How do you grip a protein surface made mostly of loops, where greasy prolines, leucines and tyrosine rings are mixed in with charged side chains and exposed backbone? A binder has to cover the nonpolar parts while giving the polar groups partners to replace any water they lose. That is the problem posed by this site on a gamma-glutamylcyclotransferase family protein from Neoptera.

The target's sequence: MIRVFVYGTLKKGEPNHYWLEDSEKGDHKYVGEGLTKSKYPLVVATRYNIPFLLDSPGKGHNIKGEIYEVDRKMLSNLDILEDHPNFYVRRLEEIEFNSTTHQCWTYFLPKFKPGLLEKKMLDCYFNDPNQPYLERYLRDPAFDFKTEIL

The starting design, a helical minibinder of 69 residues: NEAIERLKRKHERQSRRAQRLLEFVRAQKARSSDPEKRAYFEELEQLVLRRMRYNQRKFERRLAELKRQ

Each round makes one or more mutations in the running best and compares the result with it. All structures and binding effects here are computed estimates, and it would take experiments to confirm them.

## Round 1: R13G

Binder Arg13, in helix 1, lies against target Tyr18, and R13G removes its side chain. Predicted affinity holds steady, so the mutation is not kept. Gly13 has no lasting contact, and binder Arg17 loses its hydrogen bond to the backbone of target Pro15. Neither interaction seems essential here.

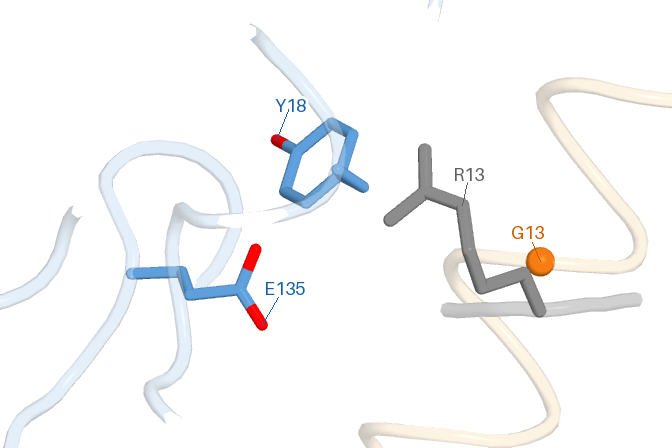
R13G beside target Tyr18 and Glu135, with the old side chain in gray, the new residue in orange and target residues in blue. Here and below, any dashes link polar atoms that lie close in one sampled model; only those that persist from model to model count as bonds in the text.

## Round 2: R13Y

R13Y swaps the same arginine, resting on target Tyr18, for an aromatic ring. Predicted affinity decreases, and Arg13 stays. The variant cannot be placed reliably on the target. Since glycine is tolerated, the trouble probably comes from accommodating a rigid ring rather than from losing arginine.

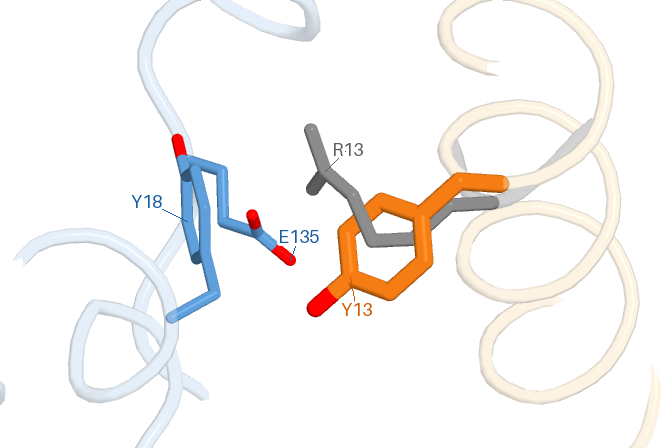
R13Y with target Tyr18 and Glu135.

## Round 3: Q14E

Binder Gln14, in helix 1, presses against target Tyr137 and shares a backbone hydrogen bond with it. Q14E keeps the shape but adds a negative charge. There is little change in predicted affinity, and the starting design remains the running best. Glu14 retains the packing without the hydrogen bond, which is apparently enough in this setting.

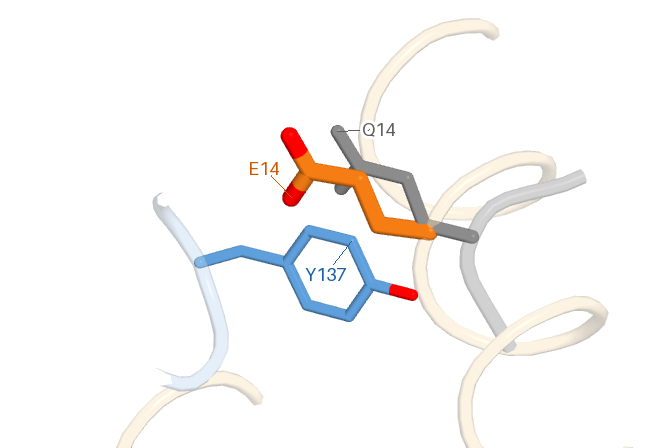
Q14E next to target Tyr137.

## Round 4: A18R

Binder Ala18, in helix 1, just grazes target Tyr137 and Leu138. A18R replaces its methyl group with a long, charged chain. Predicted affinity decreases sharply, and the mutation is dropped. No dependable bound arrangement emerges, suggesting that alanine's light contact reflects a tight space with no room for arginine.

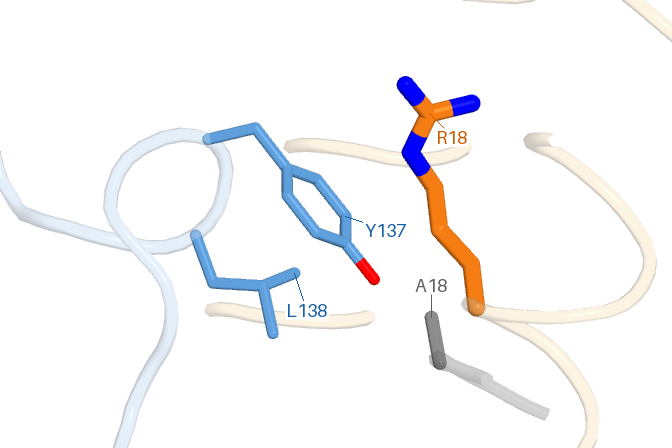
A18R with target Tyr137 and Leu138.

## Round 5: F24Q

Farther along helix 1, binder Phe24 leans on target Pro129. F24Q trades the ring for a flexible, polar amide. The result is a large increase in predicted affinity, and this becomes the running best.

Gln24 itself makes no steady contact, but binder Gln28 now meets target Pro129, and binder Tyr40 hydrogen-bonds to target Asn49. The bulky ring may have been keeping other residues from settling onto the target.

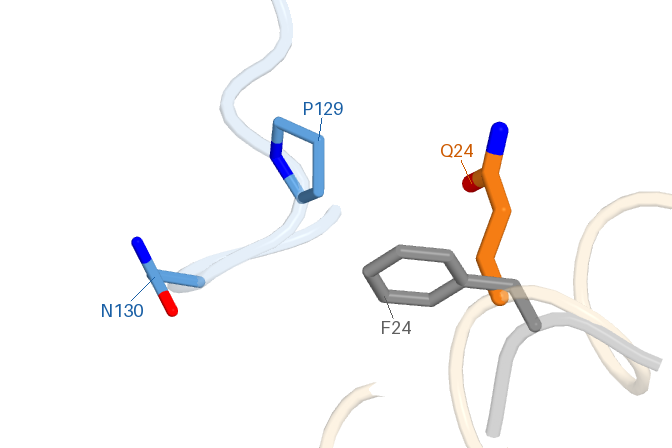
F24Q near target Pro129 and Asn130.

## Round 6: A18L

A18L puts a larger but uncharged side chain where binder Ala18 brushes target Tyr137 and Leu138. Predicted affinity decreases steeply, so alanine stays. The model again finds no convincing way to dock the binder. Leucine should suit these nonpolar neighbors chemically, which makes size the likeliest problem for both it and arginine.

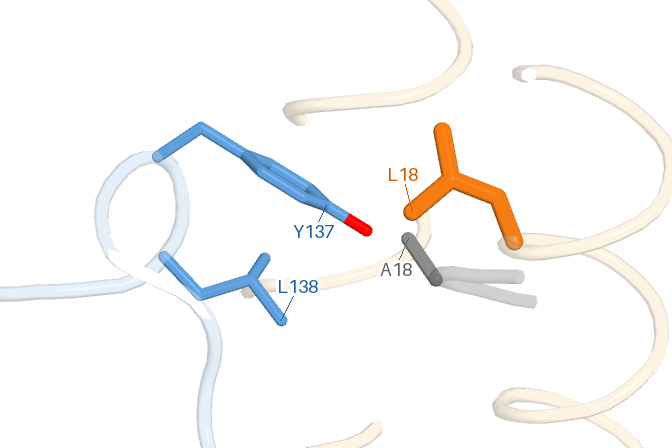
A18L alongside target Tyr137 and Leu138.

## Round 7: F41T

In helix 2, binder Phe41 sits against target Asn130. F41T substitutes a small, branched, polar residue. Predicted affinity decreases, and the running best is unchanged. Thr41 has no stable hold on the target, and binder Gln28 slips off target Pro129. The likely cost is reduced contact with this loop and nothing gained in return.

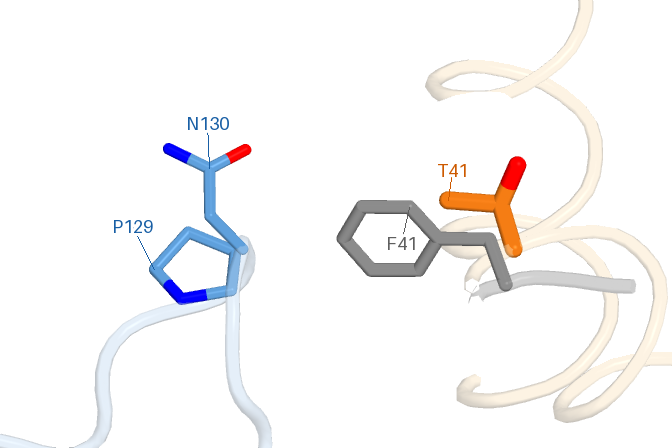
F41T with target Pro129 and Asn130.

## Round 8: F41N

F41N replaces the same ring on target Asn130 with a short amide. This time predicted affinity stays about level, and Phe41 is retained.

Asn41 makes no steady contact either, and the binder loses both Gln28's packing on target Pro129 and Tyr40's bond to target Asn49. However, binder Gln24 and Gln28 now hydrogen-bond to the backbone of Pro129. That may supply the compensation missing with threonine.

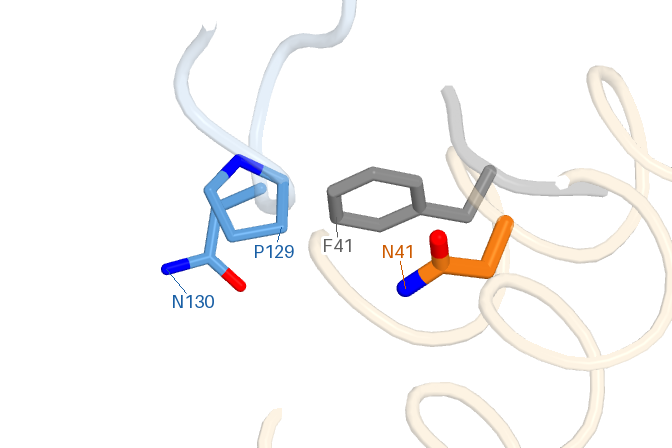
F41N with target Pro129 and Asn130.

## Round 9: Q14Y

Q14Y places an aromatic ring where binder Gln14 packs and hydrogen-bonds with target Tyr137. A decrease in predicted affinity follows, and the mutation is discarded. Yet Tyr14 keeps both interactions and also reaches target Tyr18, while binder Ala18 closes in on Tyr137. The contacts do not explain this result, a reminder that touching more of the target need not help.

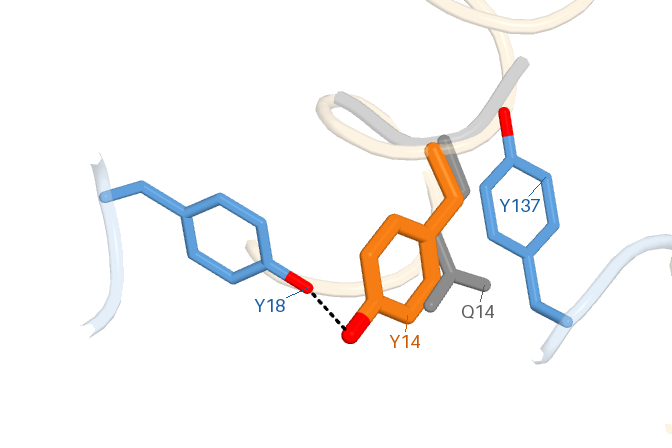
Q14Y with target Tyr18 and Tyr137.

## Round 10: R6I, F41I and L47I

R6I replaces a helix 1 arginine that forms a salt bridge with target Glu24. In helix 2, F41I replaces the ring on target Asn130, and L47I reshapes a side chain that skims target Leu134 and Leu138. Together they decrease predicted affinity greatly, and none is kept.

Ile6 and Ile41 lack steady contacts, Ile47 still only skims its neighbors, and binder Gln28 leaves target Pro129. Isoleucine also favors helices less than leucine or arginine does. Any of these factors could contribute, so no single mutation can be blamed.

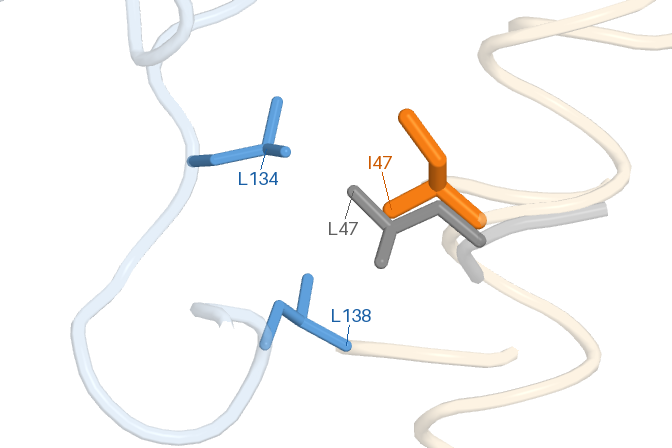
L47I beside target Leu134 and Leu138.

## Round 11: L44N

Binder Leu44, in helix 2, covers target Pro132 and Leu134. L44N makes it polar and somewhat smaller. Predicted affinity decreases by a wide margin, so leucine stays. The variant has no trustworthy bound structure, but an amide is plausibly a poor partner for this greasy patch, giving up water without good hydrogen bonds in exchange.

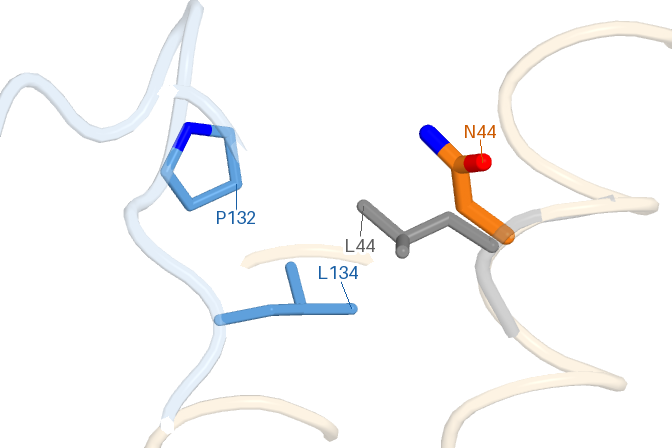
L44N laid onto the earlier design's pose, with target Pro132 and Leu134.

## Round 12: Q28N

Binder Gln28, in helix 1, rests on target Pro129. Q28N shortens it by one carbon. Predicted affinity increases, and Q28N joins F24Q in the running best.

Asn28 hydrogen-bonds to the backbone of Pro129, so the shorter amide may be better positioned for this loop. Other shifts could also contribute: binder Ala18 meets target Leu138, binder Leu47 meets target Asp140, and binder Tyr40 bonds to the backbone of target Arg47. Meanwhile, binder Phe41 lets go of target Asn130.

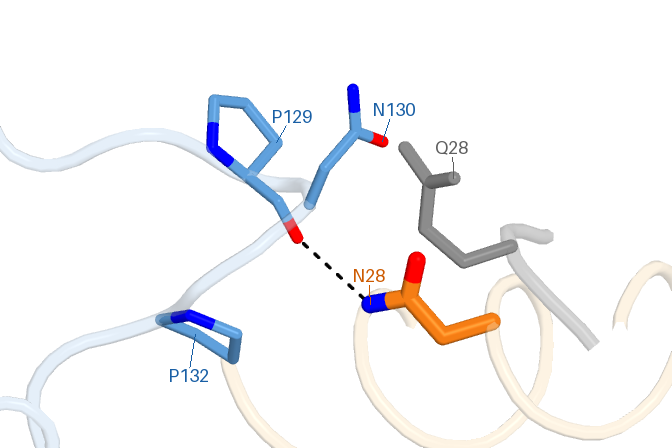
Q28N with target Pro129, Asn130 and Pro132.

## Round 13: Q14E

Q14E returns on the updated running best, where binder Gln14 still packs and hydrogen-bonds with target Tyr137. Here predicted affinity decreases, and glutamine stays.

As before, Glu14 keeps only the packing. Binder Phe41, Leu44 and Leu47 gain contacts on helix 2, but on helix 1, Arg6, Arg13 and Ala18 lose their packing against target Glu24, Tyr18 and Leu138, respectively. The binder may now sit differently, making a once tolerated mutation costly.

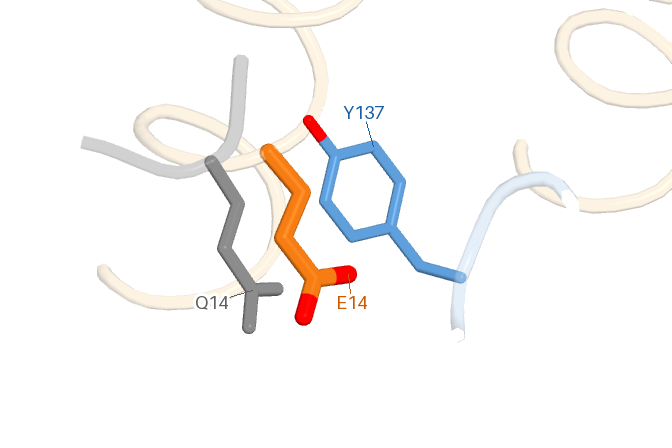
Q14E and target Tyr137.

## Round 14: L47H

Binder Leu47 lies against target Arg139 and Asp140, and L47H gives it a polar ring. Predicted affinity is essentially unchanged, so leucine remains. His47 hydrogen-bonds to the backbone of target Leu138. Binder Phe41 and Leu44 gain packing while Arg6, Ala18 and Leu21 lose some, and the gains and losses appear to cancel.

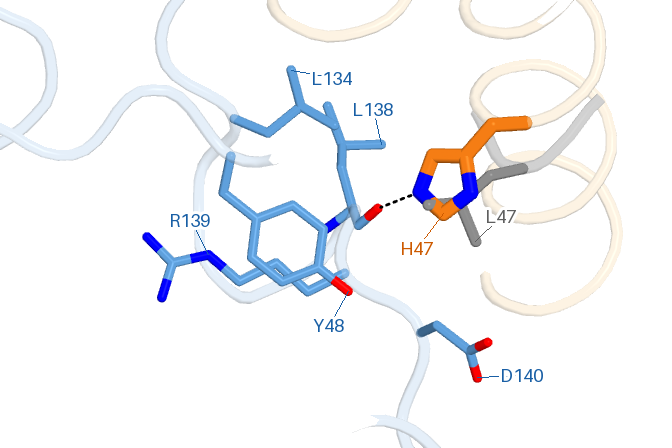
L47H among target Tyr48, Leu134, Leu138, Arg139 and Asp140.

## Round 15: V48L

Binder Val48, in helix 2, scarcely reaches target Leu138. V48L lengthens it by a carbon. Predicted affinity hardly moves, and the mutation is not adopted. Leu48 does settle against Leu138, and binder Phe41 regains target Asn130, but this added packing seems to bring little benefit alone.

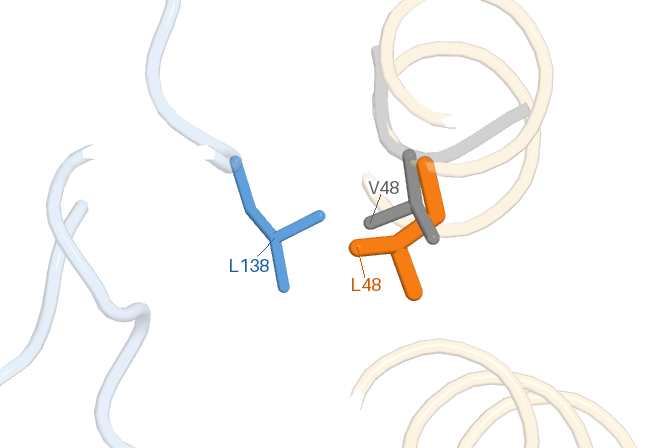
V48L next to target Leu138.

## Round 16: E12R, R13G and V48L

E12R reverses the charge of binder Glu12, a helix 1 residue with no regular target contact. R13G removes the side chain lying on target Tyr18, and V48L extends the one just reaching target Leu138. Predicted affinity increases, and all three enter the running best.

Leu48 packs against Leu138, while Arg12 and Gly13 make no steady contacts. Binder Arg9 gains a salt bridge to target Glu24. Binder Arg17 exchanges its bond to the backbone of target Pro15 for one to target Tyr18, and lies along target Glu135. Binder Tyr40 loses its bond to target Arg47.

Perhaps the mutations free nearby arginines to find better partners. R13G and V48L were each neutral when tried singly, and E12R is untested alone, so the credit belongs to the combination.

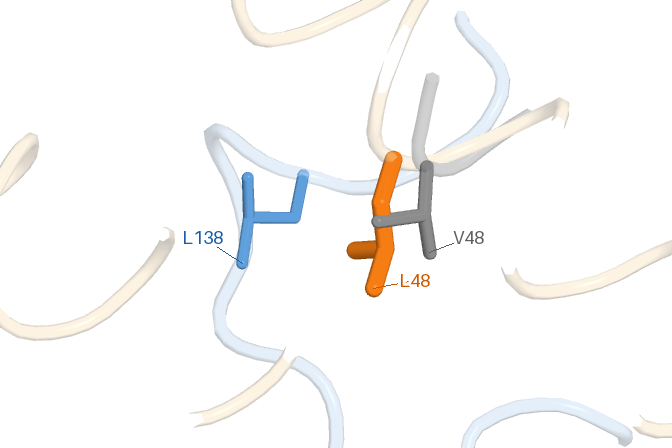
V48L, one of this round's mutations, with target Leu138.

## Round 17: L47R

Binder Leu47 touches target Asp140, and L47R introduces a positive charge near that acid. Predicted affinity decreases, so leucine is retained. No salt bridge forms: the new arginine only grazes target Leu134, and binder Ala18 loses its packing on target Leu138. Unlike histidine, arginine seems to offer nothing in place of leucine's contact.

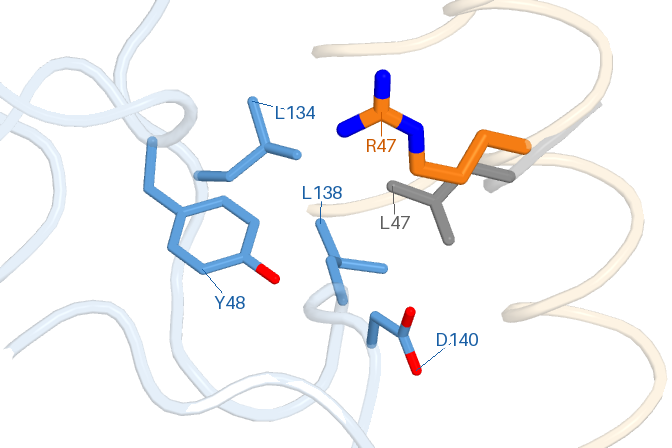
L47R with target Tyr48, Leu134, Leu138 and Asp140.

## What this target wants

The overall best design comes from round 16 and carries E12R, R13G, F24Q, Q28N and V48L. Its predicted affinity shows a large increase over the start, and its interface is modelled with confidence.

Its sequence: NEAIERLKRKHRGQSRRAQRLLEQVRANKARSSDPEKRAYFEELEQLLLRRMRYNQRKFERRLAELKRQ

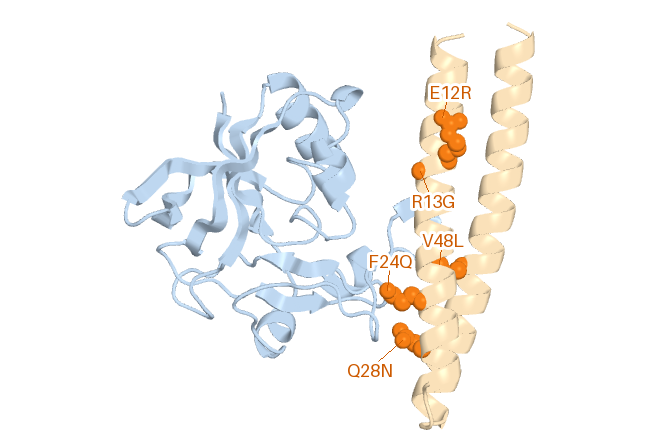
The final complex, with the target in pale blue, the binder in pale orange and side chains that differ from the start as orange spheres.

The predictions favor a nonpolar center fitted closely to target Pro132, Leu134 and Leu138. Binder Leu21 and Leu44 cover the first two, while Ala18 and Leu48 meet the third. Position 44 appears to need a hydrophobic side chain, and position 18 a very small one. Beside them, binder Gln14 suits target Tyr137, and position 47 accepts leucine or histidine.

Around that center, the predictions favor polar residues. Near target Pro129, amides do best among the residues tried, with glutamine at binder position 24 and asparagine at 28. Binder Phe41 rests on target Asn130, though asparagine is tolerated there in an earlier design. Binder Arg9 and Arg17 pair with target Glu24 and Glu135, and binder Arg51 and Asn55 bond to the backbone of target Arg139 and Tyr137. These last four binder positions are never mutated, so their value is inferred from the model alone.

The predictions argue against bulk at binder position 18, a polar amide at 44, tyrosine at 13 or 14, glutamate at 14, threonine at 41 and arginine at 47. They also favor retesting neutral mutations as a design changes, since the same substitution can fare differently in new company.